Student: The target is a dynein light chain from Mesangiospermae, with the sequence MLEGKAVVGETDMLEAMQRHALRLAGEALDLFDVTQSTDVAHFIKKEFDRSYGGGWQCIVGTDFGSFVTHQCGCFIYFGIGSLAILLFRGNTKS

The starting minibinder is QKYFKFKGGSLPVLVYPDFHASFVGAKFSEESLERNFKEFKKIEKSILEIDKEFKKLGFHFDGIVFLNDSIILLYTDSDGETPYKEFRYKELQ

Modelled complex:
Amino acid sequence: MLEGKAVVGETDMLEAMQRHALRLAGEALDLFDVTQSTDVAHFIKKEFDRSYGGGWQCIVGTDFGSFVTHQCGCFIYFGIGSLAILLFRGNTKS
Amino acid sequence: QKYFKFKGGSLPVLVYPDFHASFVGAKFSEESLERNFKEFKKIEKSILEIDKEFKKLGFHFDGIVFLNDSIILLYTDSDGETPYKEFRYKELQ
């Protein structure tokens, strides 16, 4: 269960979208080992692209820093187990 | 220029038009942070040039990820795909 294992760090997402991200992370960890961080990231990114439109970026790891730009309401950083997960939708121009 | 404080160090962050700098901290070794800071400074201007060029093509630069031995540049293309370019520490020497 995600609720006992996940900690939201920073986000501007609506609560339902946050819960979706945490749920997907839990599902990915049921499918992949924690050392398969690229597979975890791809799983989450692809589902968010499908659900909310393209342009999602997902970074999964234990030791990374980042400097990103994102659309309003499309950013979350959270931890689950030993992993830090960054999920955001980049700015797109029309 | 702005700096974000990391445990054991600081990195400069360029402030760009339309950039909302969000830094998501992760543990870095002090050695790795200093190495990545040096390499980031080398590519600051290139990031701005890439952003200009890719905007003309409909691609957008989304950010940078700092790993222990590499830097990854993140992009979104016009189809919503998210290509990236990784530069290993040795390649940036």
């Amino acid at each position: 269960m995600l609720e006992g294992k996940a900690v939201v760090g920073e986000t501007d997402m609506l609560e339902a979208m946050q819960r979706h991200a945490l749920r997907l992370a839990g599902e990915a960890l049921d499918l992949f080992d924690v050392t398969q961080s690229t597979d975890v990231a791809h799983f989450i990114k692809k589902e968010f692209d499908r659900s909310y439109g393209g342009g999602w970026q997902c970074i999964v790891g234990t030791d990374f820093g980042s400097f990103v730009t994102h659309q309003c309401g499309c950013f979350i950083y959270f931890g689950i187990g030993s992993l830090a997960i960054l999920l955001f939708r980049g700015n797109t121009k029309s | 220029q702005k700096y974000f404080k990391f445990k054991g160090g600081s990195l400069p962050v360029l402030v760009y038009p339309d950039f909302h700098a969000s830094f998501v901290g992760a543990k870095f070794s002090e050695e790795s942070l200093e190495r990545n800071f040096k390499e980031f400074k080398k590519i600051e201007k290139s990031i701005l040039e890439i952003d200009k060029e890719f905007k003309k093509l409909g691609f957008h630069f989304d950010g940078i990820v700092f790993l222990n031995d590499s830097i990854i540049l993140l992009y979104t293309d016009s189809d919503g795909e998210t290509p990236y370019k990784e530069f290993r520490y040795k390649e940036l020497q």

All structures and binding effects here are computed predictions, not measurements.

The first round changes the binder's L74->F. What happens?

Tutor: L74, on the binder's fifth strand, rests against target Q57 and F88. The change ranks worse. Phenylalanine keeps Q57 but trades F88 for I59, so the rigid ring probably fits this spot less well than leucine.

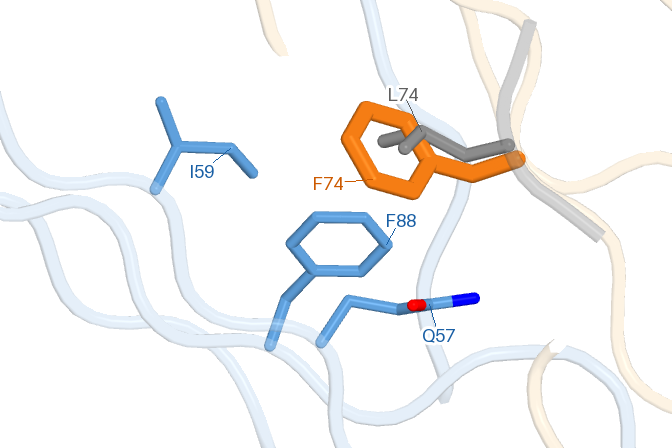
L74->F near target Q57, I59 and F88, with the old side chain gray, the new one orange and target residues blue. Throughout, dashed lines are the polar contacts of just the one model drawn; a bond that most other predictions lack is treated as absent in the text.

Student: What about D62->N?

Tutor: D62, on the fourth strand, hydrogen-bonds to target Q57, pairs backbones with T69, and lies against F88 and G90. Asparagine is predicted to be tolerated, without a gain, so the baseline stays. It keeps all those contacts, suggesting the negative charge is dispensable.

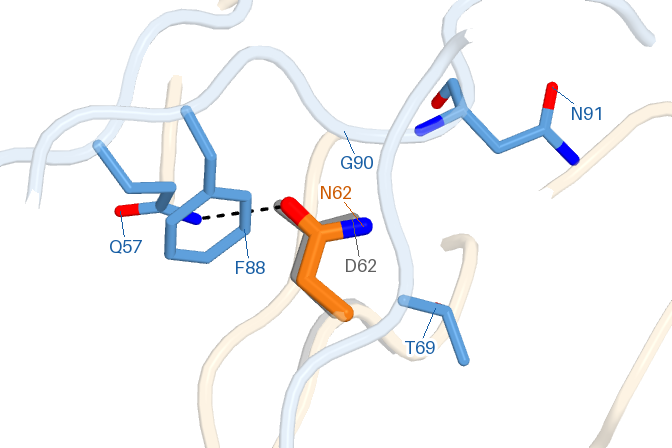
D62->N with target Q57, T69, F88, G90 and N91.

Student: And A21->I, F23->N, D62->L and F66->A together?

Tutor: Besides D62's contacts, the old residues supply packing: A21 against target F67, F23 against G65 and S66, and F66 against G65, with which it also pairs backbones. The set is predicted to be severely damaging. No reliable binding arrangement emerges. Losing two rings and a polar side chain could all matter, but their effects can't be separated.

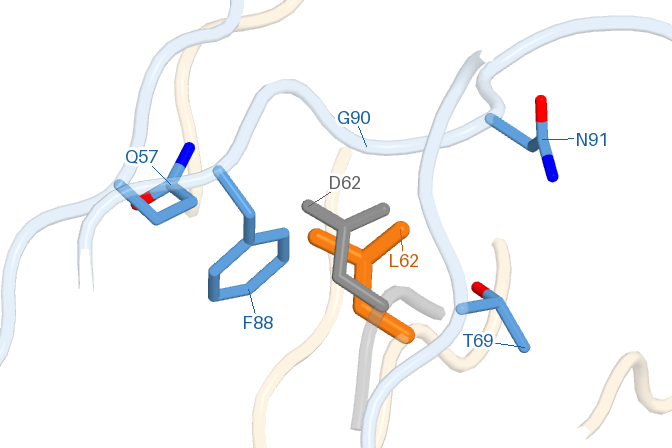
D62->L with target Q57, T69, F88, G90 and N91.

Student: How do L14->W and D62->I fare?

Tutor: Loop residue L14 has no lasting contact, while D62 bonds to target Q57 and T69. The pair comes out behind in the prediction. W14 only grazes target T69, and binder V13 and A21 leave target F67. I62 keeps the backbone bonds, but its hydrocarbon side chain cannot hydrogen-bond to Q57, which may contribute.

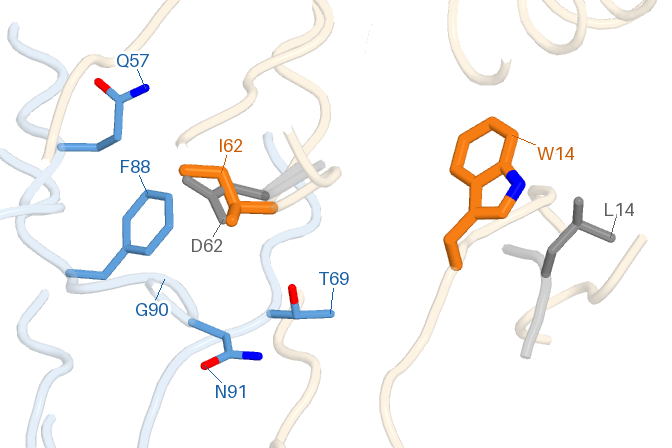
D62->I and L14->W with target Q57, T69, F88, G90 and N91.

Student: What about A26->K with L74->Y?

Tutor: A26, on the third strand, nestles against target F64 and pairs backbones with it; L74 meets Q57 and F88. This ranks far worse, and the complex can't be modelled with confidence. Tyrosine may share phenylalanine's poor fit at 74, and a long, charged lysine may crowd the site at 26.

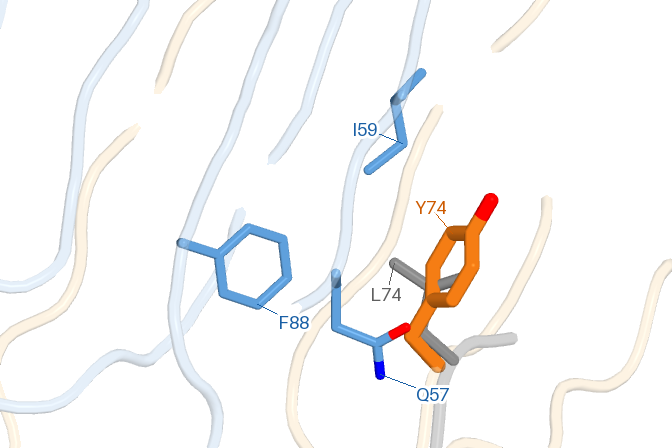
L74->Y with target Q57, I59 and F88.

Student: Suppose we make F19->Y.

Tutor: F19 sits in a loop, against target F67 and T69. The change is predicted to boost binding, and it becomes the baseline. Tyrosine lies instead along target H70, Q71 and N91, hydrogen-bonding to N91, while binder F6 picks up target F67. The added hydroxyl plausibly suits these more polar surroundings.

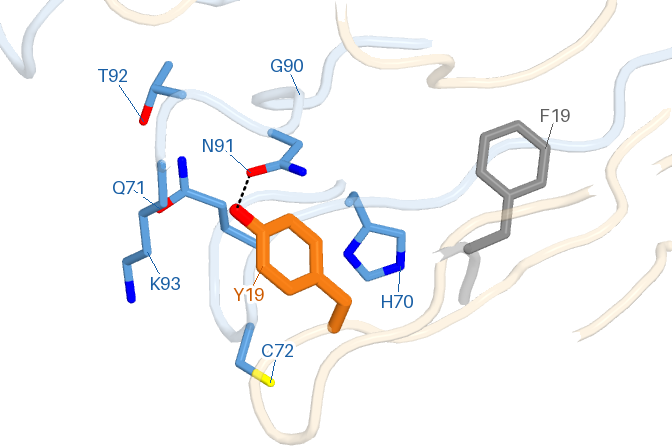
F19->Y with target H70, Q71, C72 and G90 through K93, the old binder overlaid on the new pose.

Student: Next come F4->Y, A21->G, H60->S and T76->S.

Tutor: F4 touches target F67, and A21 brushes V68 and T69. H60 and T76 lie along the target's tail, where H60 bonds to the backbone of N91 and K93. The set is predicted to be tolerated, and the baseline stands. Y4 loses its contact, G21 stays marginal and both serines merely skim target T92. Binder Y19 shifts to target F67 and T69, perhaps compensating.

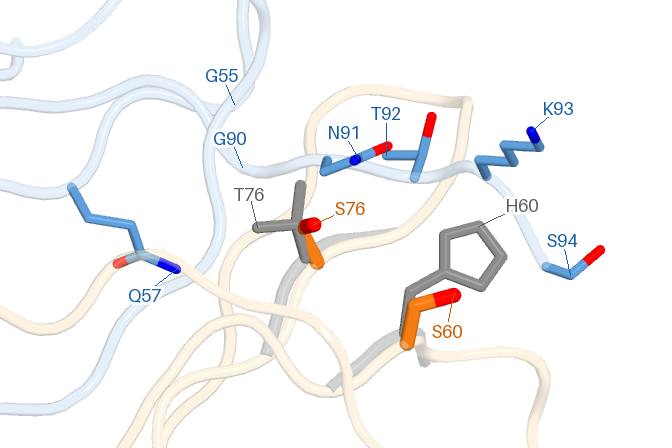
T76->S and H60->S with target G55, Q57 and G90 through S94.

Student: What of S22->K, I64->V, Y75->F and D77->N?

Tutor: Loop residue S22 hydrogen-bonds to target H70, touches its F75 and pairs backbones with V68. I64 and Y75 bond through their backbones to target F67 and Q57, respectively; D77 grazes N91 and T92. The combination is predicted to be advantageous, and all four carry forward. K22 forms a salt bridge with target E10, and V64 adds packing against F67, while the other two keep their contacts. The charge pair is an appealing explanation, but no change is isolated.

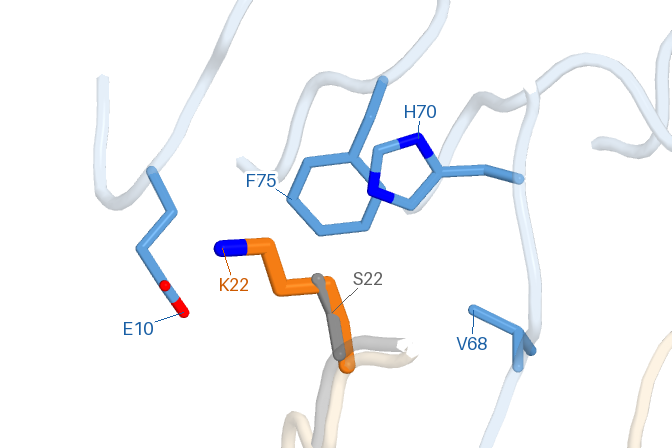
S22->K with target E10, V68, H70 and F75.

Student: And A21->L with N77->F?

Tutor: Both are marginal loop contacts, A21 near target V68 and T69, N77 near N91 and T92. The pair is predicted to diminish binding sharply. L21 reaches target F67, but binder F6 and L11 lose it, and F77 finds no stable partner. Leucine may be displacing better contacts.

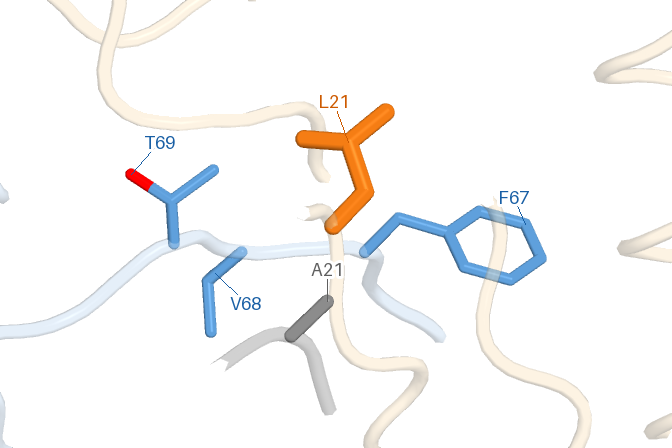
A21->L with target F67, V68 and T69.

Student: How about K22->S, V24->Y, F28->N and L74->F?

Tutor: K22 pairs with target E10, V24 meets Y77 and L86, F28 covers D63 and F64, and L74 meets Q57 and F88. The design falls far behind in the prediction. The salt bridge goes, Y24 loses L86, N28 disengages and F74 again abandons F88. Only L74->F has ranked worse on its own; the other losses probably add to that.

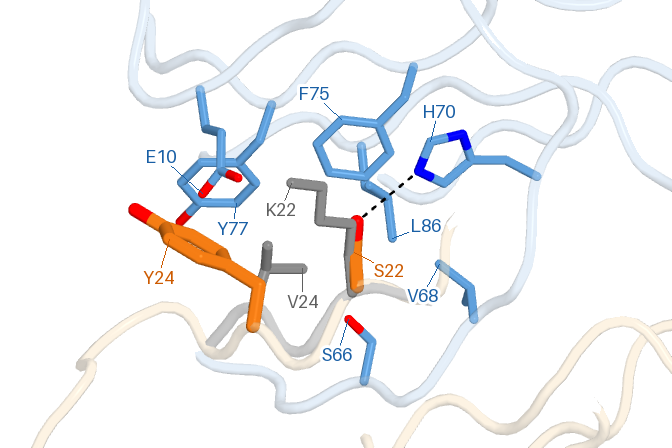
V24->Y and K22->S with target E10, S66, V68, H70, F75, Y77 and L86.

Student: What do Y16->H and G80->K do?

Tutor: Both are in loops: Y16 leans on target N91, and G80 pairs backbones with G55. They rank much worse. Neither replacement holds on to the target. Glycine permits backbone shapes that lysine disfavors, which might explain the lost pairing, though H16 could share the blame.

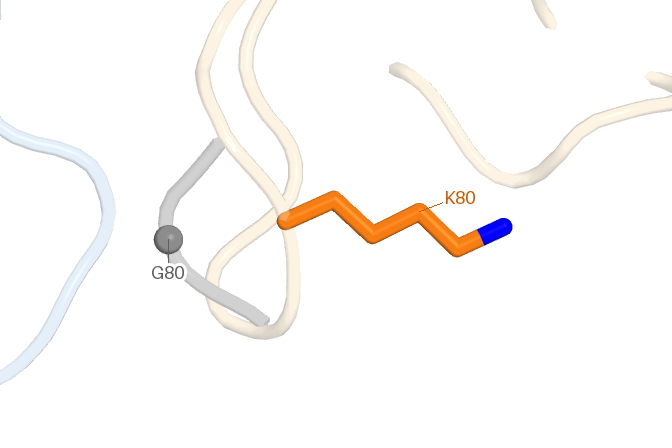
G80->K, the old binder overlaid on the new pose, with no target residue near enough to draw.

Student: And A21->G with A26->V?

Tutor: A21 skims target V68 and T69; A26 bonds through its backbone to F64 and Y77. The prediction is essentially unchanged, so neither is kept. G21 remains marginal, while V26 gives up those bonds and rests against target Y77, possibly an even trade.

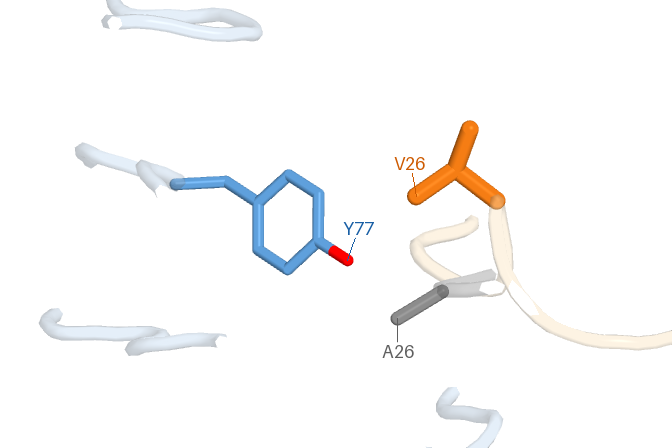
A26->V with target Y77, the old binder overlaid on the new pose.

Student: What happens with V13->L and Y19->N?

Tutor: Loop residue V13 hardly reaches target T69, whereas Y19 lies along H70, Q71, N91 and K93 and hydrogen-bonds to N91. The pair comes out ahead in the prediction and becomes the baseline. L13 settles against T69, while N19 only brushes C72. Leucine's extra reach may help, but the contacts don't explain why giving up tyrosine is affordable.

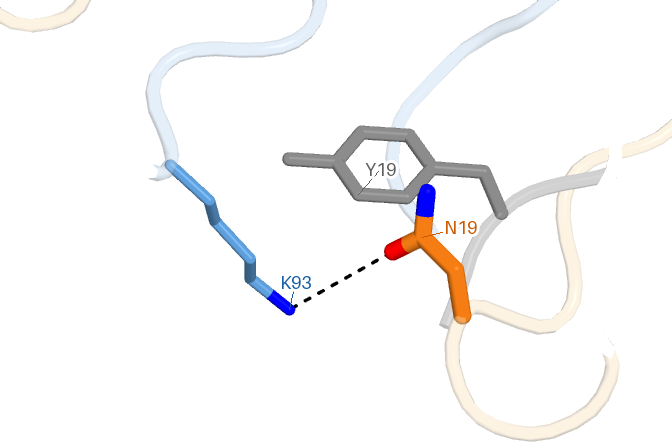
Y19->N with target K93, the old binder overlaid on the new pose.

Student: Then N68->K?

Tutor: The binder's N68, in a loop, is only loosely in touch with target D63. Lysine ranks about the same and isn't adopted. It makes no persistent contact, so a nearby acid is evidently no guarantee of a salt bridge.

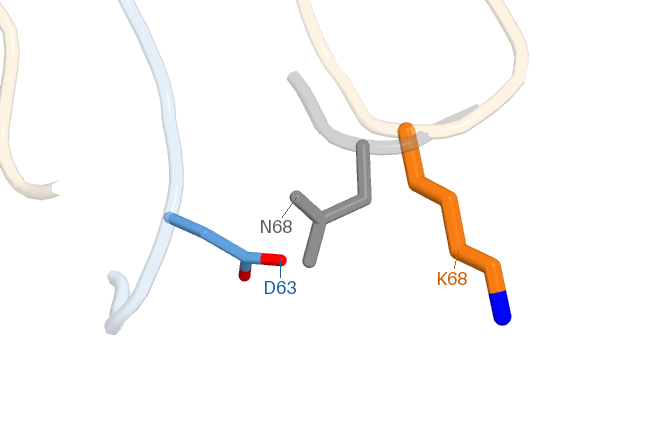
N68->K with target D63.

Student: What about F6->Y, Y16->E, F23->P and D62->N?

Tutor: F6, on the first strand, touches target F67; Y16 grazes N91; F23 has no regular partner; and D62 bonds to Q57, T69 and N91. Together the changes are predicted to be very damaging. Y6 and E16 disengage, P23 meets target F67, and binder K22 loses its salt bridge. N62 keeps its contacts and was tolerated alone, so suspicion falls on the others. Proline might distort the loop carrying K22.

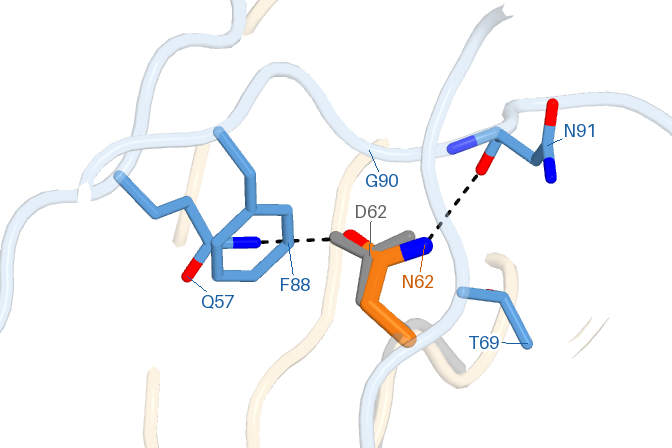
D62->N with target Q57, T69, F88, G90 and N91.

Student: And H20->S alone?

Tutor: H20, in a loop, just brushes target C72. The change is predicted to diminish binding. Serine grazes T69 instead, while binder L13 loses T69, and binder D62 and T76 lose target G90. Histidine may help position its neighbors despite touching so little.

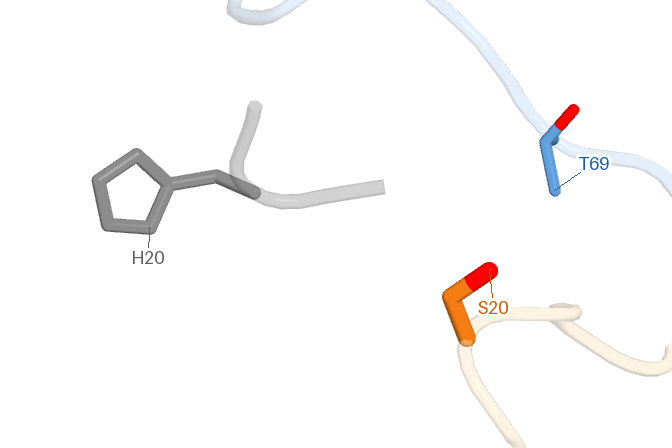
H20->S with target T69, the old binder overlaid on the new pose.

Student: What does the binder's F75->N do?

Tutor: This fifth-strand residue bonds to target Q57 through its backbone. Asparagine ranks far worse. The bond survives, so the contacts explain little. Since both tyrosine and phenylalanine serve here, the ring may support the binder's own fold.

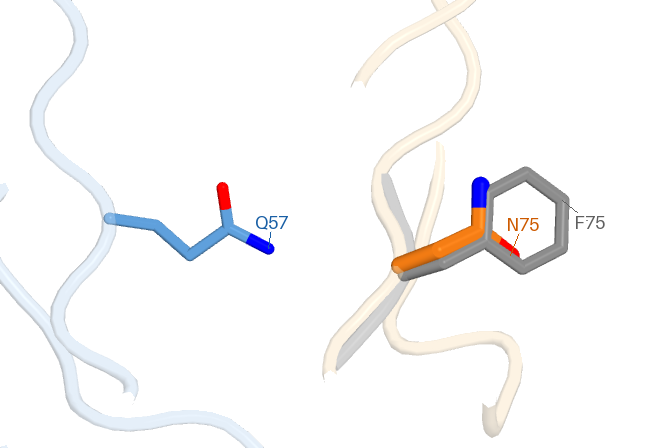
F75->N with target Q57.

Student: Suppose H20->S is combined with N19->Y.

Tutor: N19 and H20 each make only glancing contact with target C72. The pair is predicted to be tolerated, leaving the baseline in place. Y19 regains target H70, Q71, N91 and K93, and S20 pairs backbones with H70. Because H20->S alone ranks worse, tyrosine appears to offset it, perhaps by repositioning the loop.

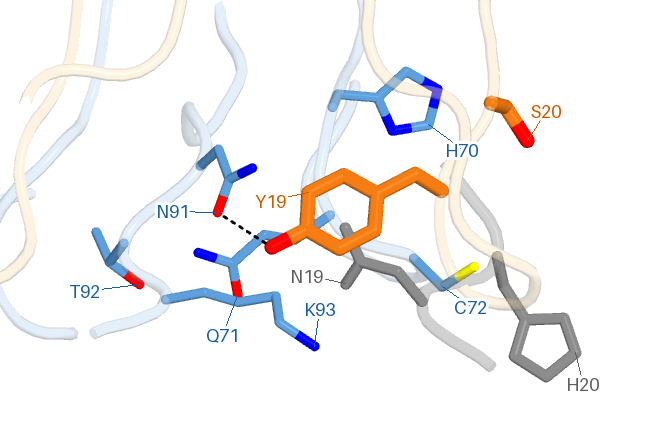
N19->Y and H20->S with target H70, Q71, C72, N91, T92 and K93, the old binder overlaid on the new pose.

Student: How about N19->E, A21->G, D62->T and V65->I?

Tutor: N19 and A21 skim target C72 and T69, respectively. D62 bonds to Q57, T69 and N91 beside F88, and fourth-strand V65 rests on I59 and F64. The set comes out far behind in the prediction. The binder shifts, E19 and G21 lose touch, and T62 keeps Q57 and T69 but loses F88 and N91. I65 additionally reaches S66. Branching at 62 or extra bulk at 65 may push the strand aside, though neither is tested alone.

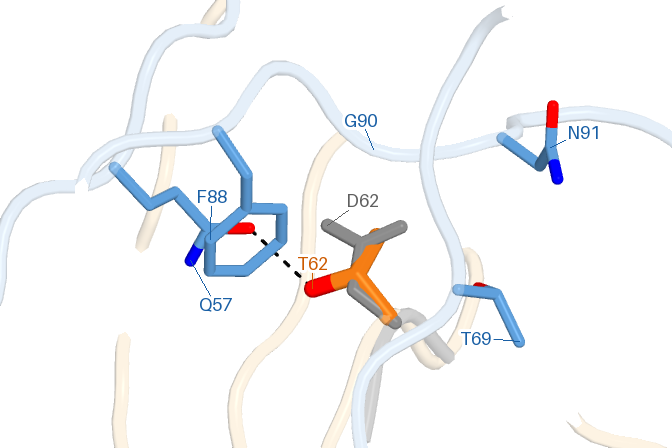
D62->T with target Q57, T69, F88, G90 and N91.

Student: Which design is best overall?

Tutor: The baseline reached with V13->L and Y19->N, which ranks far better than the start and has a confidently predicted interface. Relative to the start, it carries V13->L, F19->N, S22->K, I64->V, Y75->F and D77->N.

Its sequence is QKYFKFKGGSLPLLVYPDNHAKFVGAKFSEESLERNFKEFKKIEKSILEIDKEFKKLGFHFDGVVFLNDSIILLFTNSDGETPYKEFRYKELQ

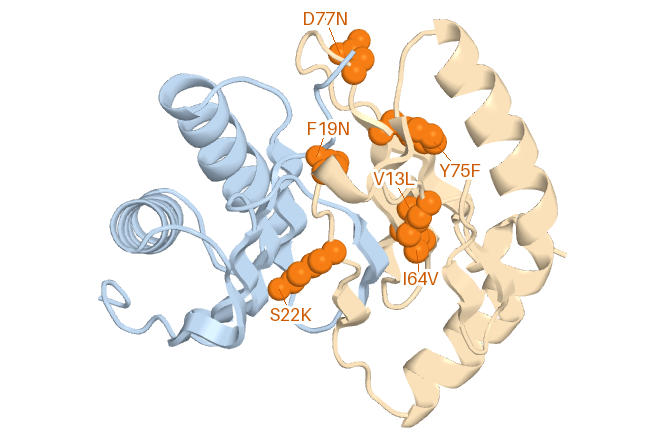
The whole final complex, with the target pale blue, the binder pale orange and side chains that differ from the start as orange spheres.

Student: So what does this target want from a binder?

Tutor: The predictions favor a strand whose backbone pairs with target G65, F67 and T69, here through binder positions 66, 64 and 62. Hydrophobic side chains surround it: binder F4, F6, L11, V64 and F66 cover target F67, L13 meets T69, and V65 and F28 meet F64.

Near target Q57 and F88, they favor leucine at binder position 74 and a small polar residue, aspartate or asparagine, at 62. An aromatic ring at binder 75 seems important, probably for the fold, as does histidine at 20 when 19 is asparagine. Lysine at 22 opposite target E10 and glycine at 80 opposite target G55 look worth keeping, though that evidence comes from combined changes.

The predictions argue against rings at binder position 74 and, less certainly, against hydrophobic residues at 62 or bulky ones at 21. Position 19 accepts quite different side chains depending on its neighbors, so a change there is best judged with the whole loop in view.